A single phenylalanine stands out in this binding site, where it forms a hydrophobic patch with an isoleucine from a nearby loop. The target is a bacterial thioredoxin-dependent peroxiredoxin, and the site also takes in a strand with accessible backbone, a helix bearing acidic residues and leucines, and the N-terminal segment.

Target sequence: MTRLENGQIFPSLQLPLVGGGTLSVPEDLEGSYGVVLVYRGAWCPFCNAQLAAFGRATDSLEGAGIRVVALSADDEQAGRELIDKRHLSFPVAHSADVEKVAGALGAYVNDEPAYLQSTGFVLGPDGAVVTAVYSSGAIGRLMPEDVVGLVTHLKQG

Starting minibinder, 92 residues: DKYKELGKWMLKRLKKKVKKNEKKFSKKIKKLIKKVIKILEKIVKKGKRKVTHMSLQKYGDHVVIQVSFAKGETIFYDINDEGIEEIEDKNQ

All structures and binding effects here are computed predictions rather than measurements. Each design is made from, and compared with, the best one so far, called the parent sequence.

## Design 1: position 90

The change p.Lys90Asp reverses a charge in the binder's C-terminal loop, where the lysine's backbone hydrogen-bonds to target Arg3 and Tyr108. The computed result is essentially unaltered binding, and the change is not kept. Asp90 retains the bond to Tyr108. These being backbone contacts, the side chain probably matters little.

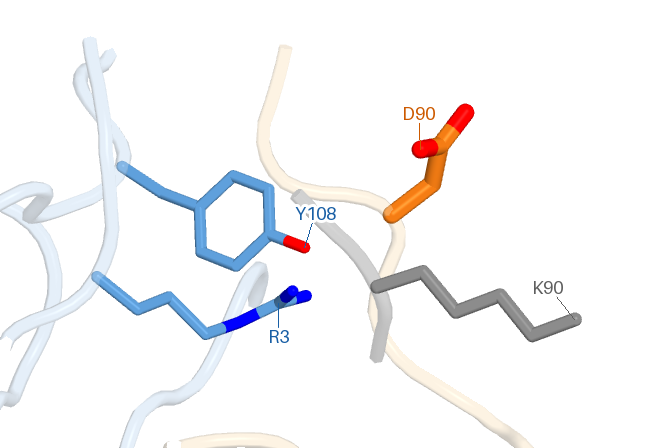
The p.Lys90Asp change beside target Arg3 and Tyr108, with the old side chain gray, the new one orange and target residues blue. Each close-up shows one of several predicted models, with close polar atoms joined by dashes; the text follows the consensus of the predictions, so the two can differ.

## Design 2: positions 10 and 91

Binder Met10, in the first helix, grazes target Leu150, while loop residue Asn91 lies against target Arg3 and bonds to its backbone. If you make p.Met10Asn/p.Asn91Asp, predicted binding goes down sharply. No reliable pose emerges, and this pair alone cannot tell us which change is responsible.

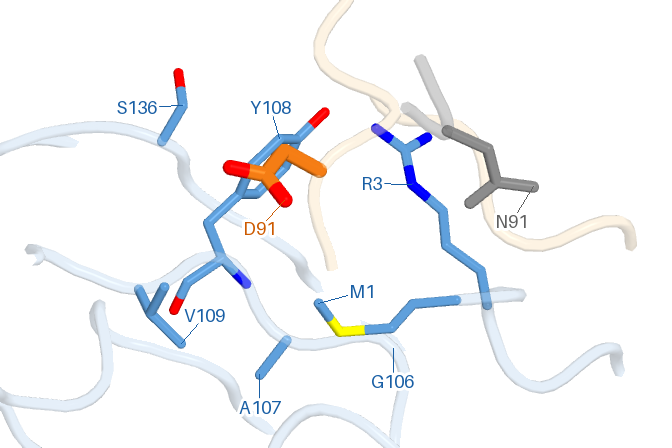
The p.Asn91Asp change laid onto the parent's pose, near target Arg3, Tyr108 and Ser136.

## Design 3: position 70

Binder Ala70, in a loop, rests on target Asn6 and shares a backbone hydrogen bond with it. Following p.Ala70Tyr, modelled binding is about the same, and the parent sequence stands. Tyrosine makes the same contacts, so the ring seems to fit without finding a new partner.

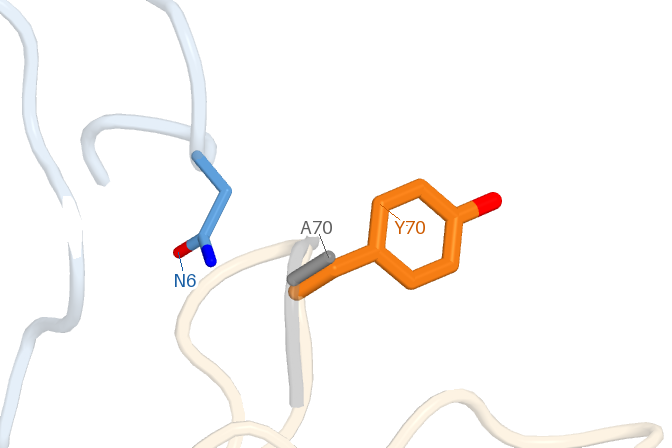
The p.Ala70Tyr change beside target Asn6.

## Design 4: positions 52 and 91

In p.Thr52Val/p.Asn91Glu, the binder replaces a first-strand threonine that touches target Asn6 and hydrogen-bonds to Thr131, along with the asparagine at target Arg3. Computed binding is roughly unaltered, and neither change is kept. Val52 holds only the backbone bond to Thr131, while Glu91 lies against Arg3 and bonds through its backbone to target Tyr108. Gains and losses may cancel.

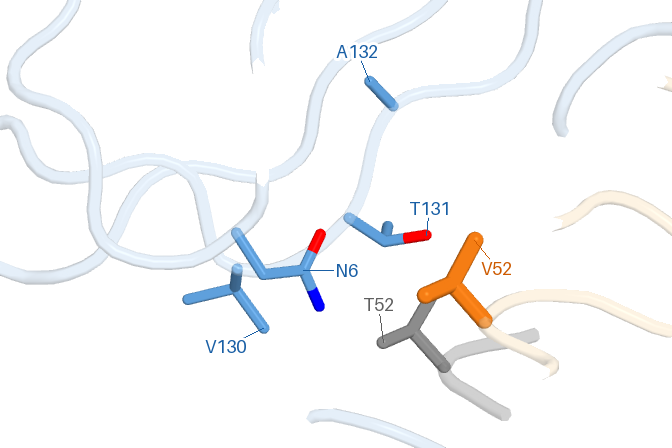
The p.Thr52Val change among target Asn6, Val130, Thr131 and Ala132.

## Design 5: position 54

Met54, on the binder's first strand, only brushes target Asp146. If you make p.Met54His, predicted binding goes down. Histidine's contact is just as marginal, and binder Thr52 loses its backbone bond to target Thr131. The strand may be disturbed, but the local contacts do not explain the drop.

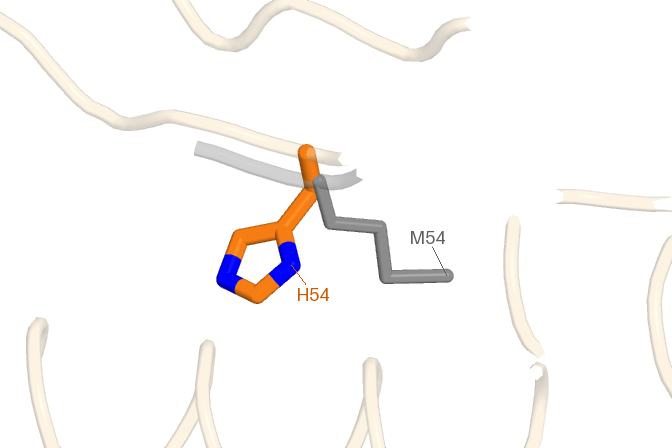
The p.Met54His change, with no target residue near enough to draw.

## Design 6: position 6

Leu6, in the binder's first helix, lightly touches target Leu150 and His153. Following p.Leu6Lys, modelled binding is reduced. Lysine just reaches target Leu154, and a charge is probably unwelcome so near these leucines.

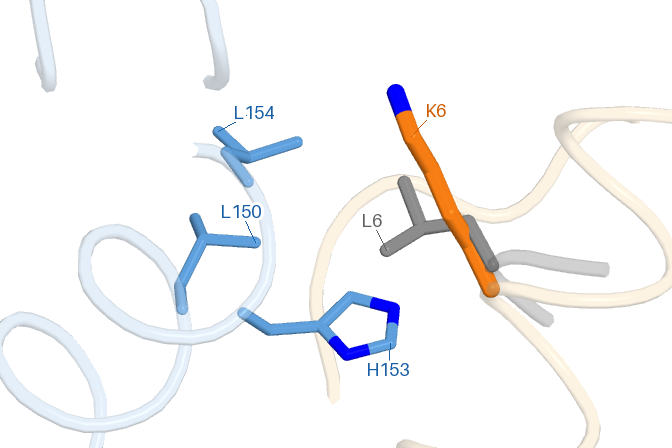
The p.Leu6Lys change facing target Leu150, His153 and Leu154.

## Design 7: position 10

Here p.Met10Asn comes alone, replacing the binder methionine that skims target Leu150. The computed result is much weaker binding, with no dependable pose. This change is therefore enough to account for design 2. Since the contact is so slight, methionine may also support the binder's own packing, which a short polar residue would do poorly.

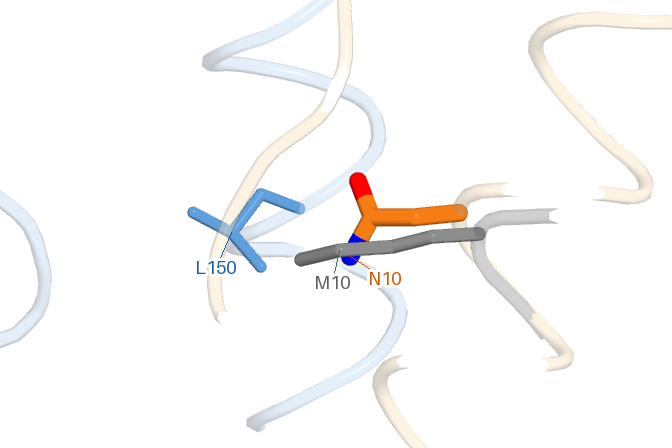
The p.Met10Asn change beside target Leu150.

## Design 8: positions 9 and 13

In the binder's first helix, Trp9 covers target Gly149, Leu150 and His153, hydrogen-bonding to the histidine. Binder Arg13 forms a salt bridge with target Asp146 and bonds to the Glu145 backbone. If you make p.Trp9Leu/p.Arg13Asn, predicted binding falls steeply. The binder can no longer be placed with confidence, plausibly because two holds on the target helix go at once.

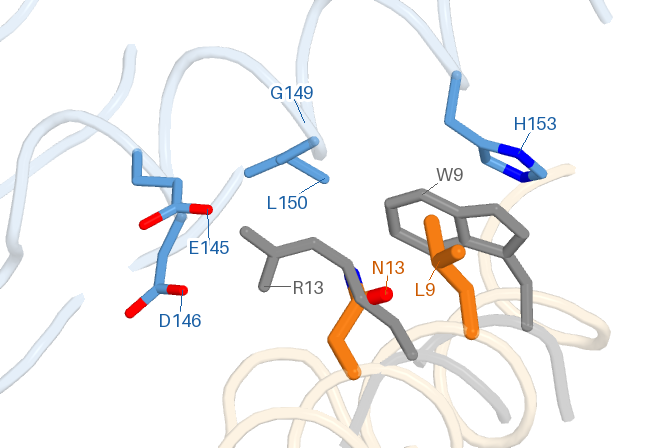
The p.Trp9Leu/p.Arg13Asn changes opposite target Glu145, Asp146, Gly149, Leu150 and His153.

## Design 9: position 6

Binder Leu6 sits at the fringe of target Leu150 and His153. Following p.Leu6Ile, modelled binding is essentially unaltered, and leucine stays. Isoleucine settles against target Leu154. Taken with the lysine result, this suggests that hydrophobicity matters more here than exact shape.

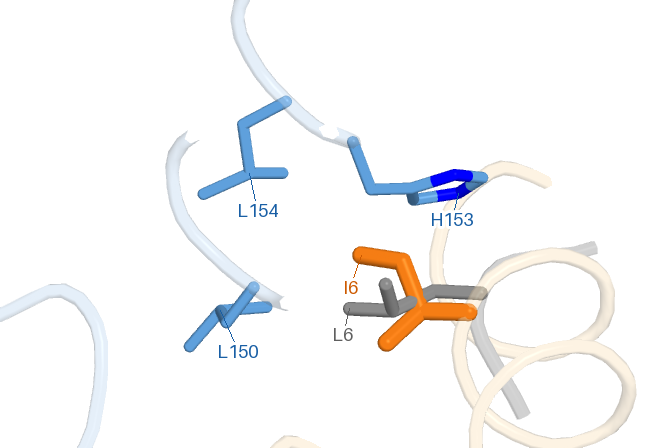
The p.Leu6Ile change near target Leu150, His153 and Leu154.

## Design 10: position 70

The change p.Ala70Asn gives an amide to the binder loop residue that pairs with target Asn6. Computed binding is tighter, and this becomes the parent sequence. Asn70 contacts both target Glu5 and Asn6 and hydrogen-bonds to the Asn6 backbone. A compact polar group may suit this polar segment better than alanine or tyrosine, even though some contacts elsewhere lapse.

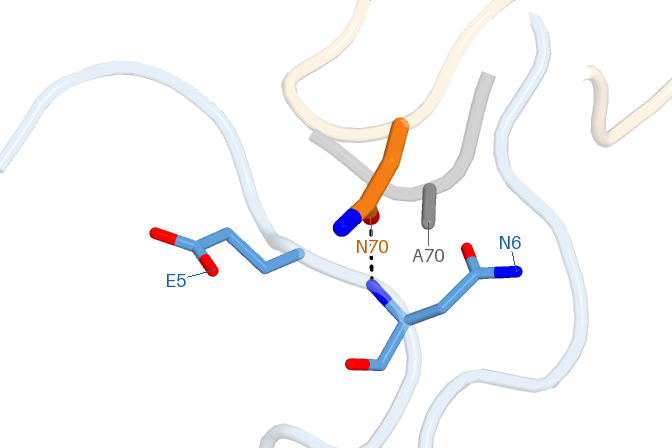
The p.Ala70Asn change beside target Glu5 and Asn6.

## Design 11: positions 64 and 71

Val64, on the binder's second strand, sits against target Ile139, and binder loop residue Lys71 against target Glu5. If you make p.Val64Ile/p.Lys71Glu, predicted binding goes down. Ile64 has no stable target contact, and Glu71 only grazes target Arg3 and Tyr108. Either the extra bulk or repulsion from Glu5 could be responsible.

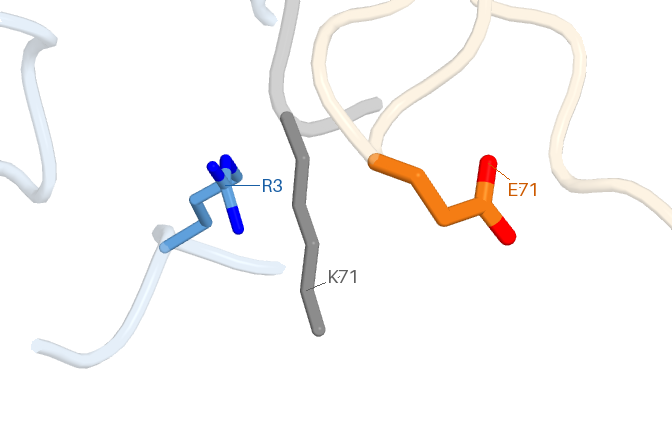
The p.Lys71Glu change near target Arg3, with the old binder laid onto the new pose.

## Design 12: position 89

Asp89, in the binder's C-terminal loop, touches target Tyr108 and hydrogen-bonds to Ser136. Following p.Asp89Leu, modelled binding is enhanced, and the change joins the parent sequence. Leucine nestles against target Tyr108, Tyr134 and Ser135, while binder Phe76 also gains contact with Ser135. Covering the tyrosines without having to strip water from a carboxylate probably outweighs the lost hydrogen bonds.

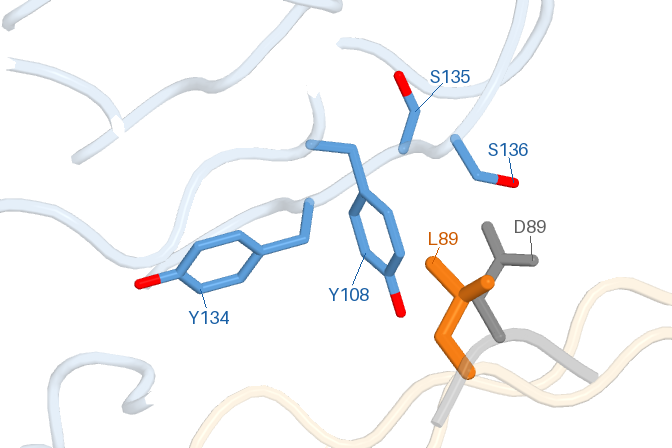
The p.Asp89Leu change among target Tyr108, Tyr134, Ser135 and Ser136.

## Design 13: positions 13 and 70

With p.Arg13Ala/p.Asn70Pro, the binder swaps the arginine at target Glu145 and Asp146 and the asparagine at target Asn6. The computed result is weaker binding. Ala13 makes no lasting contact and Pro70 scarcely reaches target Glu5, although binder Lys17 picks up a salt bridge to Asp146. Proline's rigidity and missing backbone NH may hurt the loop, but the two effects are not separated.

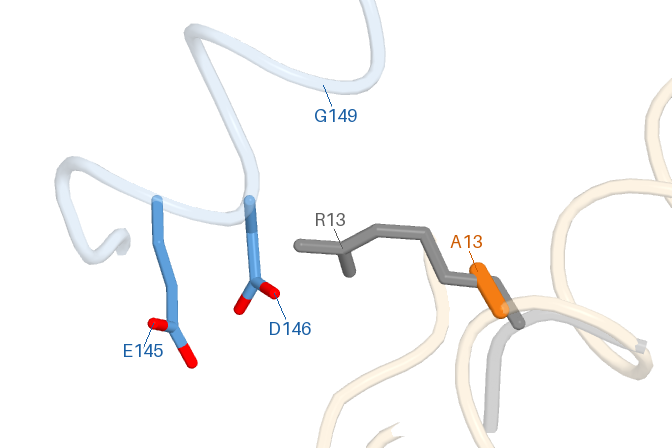
The p.Arg13Ala change opposite target Glu145, Asp146 and Gly149.

## Design 14: position 13

Binder Arg13 offers a positive charge to target Glu145 and Asp146. If you make p.Arg13Glu, predicted binding stays about level, and arginine is retained. Glutamate has no consistent target contact, while binder Thr52 regains a hydrogen bond to target Thr131. The salt bridge seems to contribute little overall, perhaps because water competes for it.

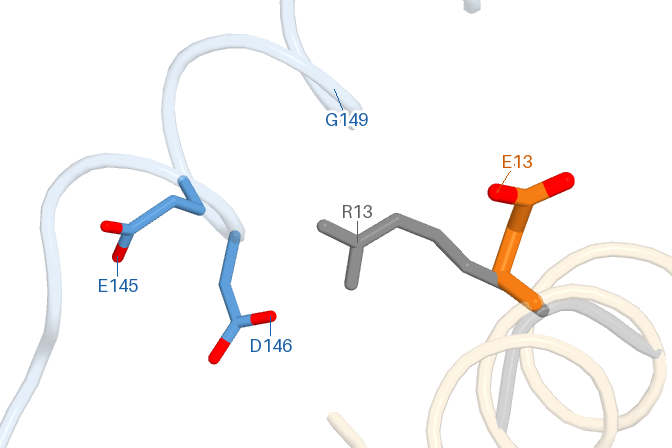
The p.Arg13Glu change facing target Glu145, Asp146 and Gly149.

## Design 15: position 9

Binder Trp9 lies across target Gly149, Leu150 and His153. Following p.Trp9Tyr, modelled binding is much the same, and tryptophan stays. Tyrosine still covers Gly149 and His153 and bonds to the Gly149 backbone. Glycine leaves a flat spot on a helix, which either aromatic side chain can apparently occupy.

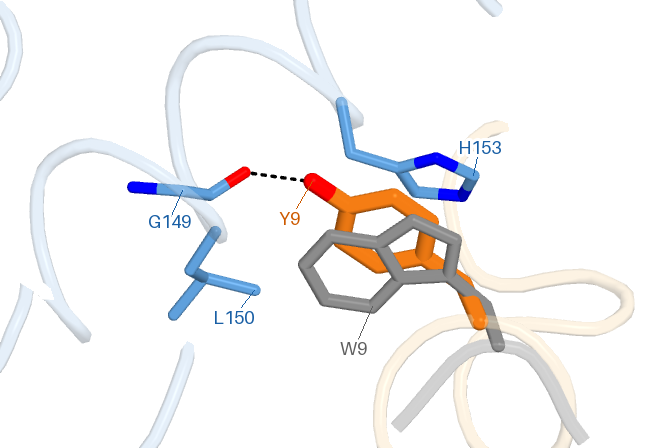
The p.Trp9Tyr change with target Gly149, Leu150 and His153.

## Design 16: position 13

The change p.Arg13Lys preserves the binder's positive charge at target Glu145 and Asp146. Computed binding is effectively unaltered, so the parent sequence stands. Lysine keeps the bond to the Glu145 backbone but not the bridge to Asp146, again suggesting that this bridge is dispensable.

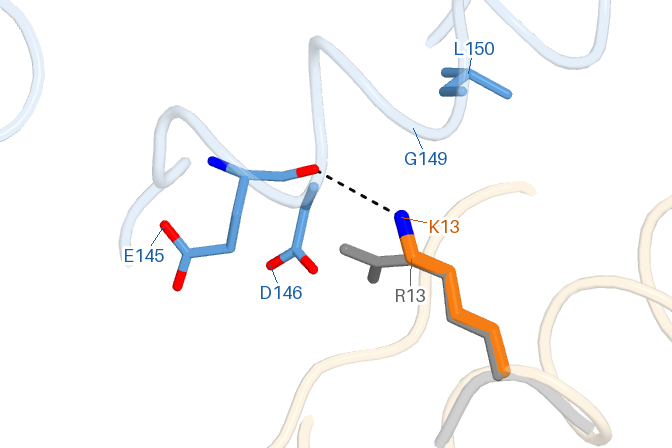
The p.Arg13Lys change near target Glu145, Asp146, Gly149 and Leu150.

## Design 17: positions 50 and 59

Binder loop residue Lys50 has no regular target partner, whereas Tyr59, on the first strand, rests on target Phe46 and Ile139. If you make p.Lys50Glu/p.Tyr59Leu, predicted binding goes down a long way. Leu59 touches the same pair, Glu50 brushes target Asn6, and binder Lys90 loses its backbone bond to target Arg3. These shifts hardly explain so large a fall, which could stem from the missing ring or the reversed charge.

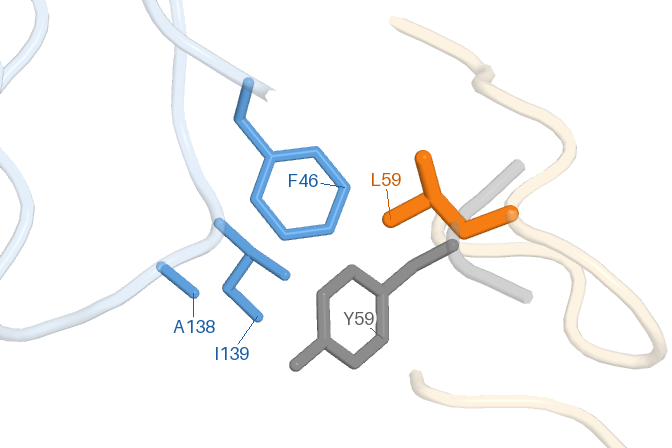
The p.Tyr59Leu change beside target Phe46, Ala138 and Ile139.

## Design 18: positions 53 and 91

His53, on the binder's first strand, contacts target Val133 and Asp146, while binder Asn91 now only skims target Met1, Thr2 and Arg3. Following p.His53Leu/p.Asn91Asp, modelled binding is enhanced, and both changes are kept. Leu53 lies against target Thr131 and Leu150, and Asp91 forms a salt bridge with Arg3. Binder Tyr3 also settles onto target Asn6, Val130 and Leu154. Hydrophobic packing and charge pairing could each help, so neither change gets sole credit.

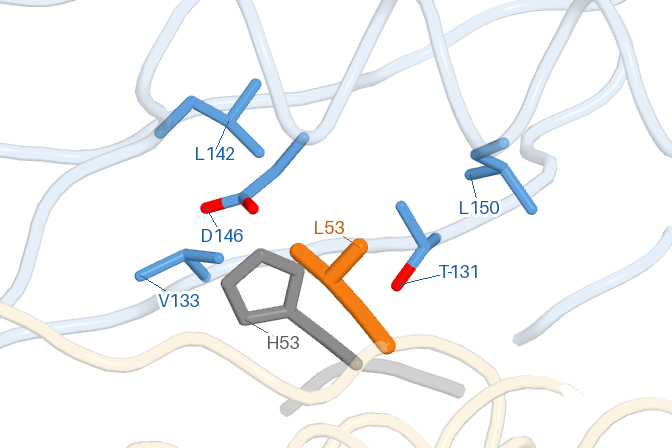
The p.His53Leu change among target Thr131, Val133, Leu142, Asp146 and Leu150.

## What the predictions favor

Design 18 is the best overall. It carries p.His53Leu/p.Ala70Asn/p.Asp89Leu/p.Asn91Asp and is predicted to bind far better than the starting design, with a confidently modelled interface.

Final sequence: DKYKELGKWMLKRLKKKVKKNEKKFSKKIKKLIKKVIKILEKIVKKGKRKVTLMSLQKYGDHVVIQVSFNKGETIFYDINDEGIEEIELKDQ

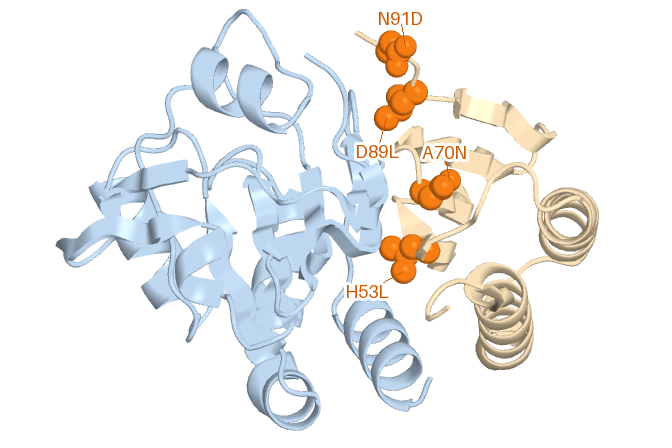
The final complex, with the target pale blue, the binder pale orange and side chains that differ from the start as orange spheres.

Against the target helix bearing Gly149 and Leu150, the predictions favor an aromatic residue at binder position 9, leucine or isoleucine at 6, and methionine at 10. Binder position 13 is more permissive than its salt bridge suggests, accepting lysine or glutamate. Binder Tyr59, Val64 and Phe76 surround target Ile139, with Tyr59 reaching Phe46, and are sensibly retained, although none is varied alone.

The clearest predicted gains come from a hydrophobic leucine at binder position 89, against target Tyr108 and Tyr134, and a small polar asparagine at 70, beside target Asn6. Leucine at 53 and aspartate at 91 are favored together, facing target Leu150 and Arg3 respectively.

In the binder, the models argue against lysine at 6, histidine at 54 and especially asparagine at 10, although all three positions start with only slight target contact. They also disfavor the pairs p.Trp9Leu/p.Arg13Asn, p.Lys50Glu/p.Tyr59Leu, p.Val64Ile/p.Lys71Glu and p.Arg13Ala/p.Asn70Pro.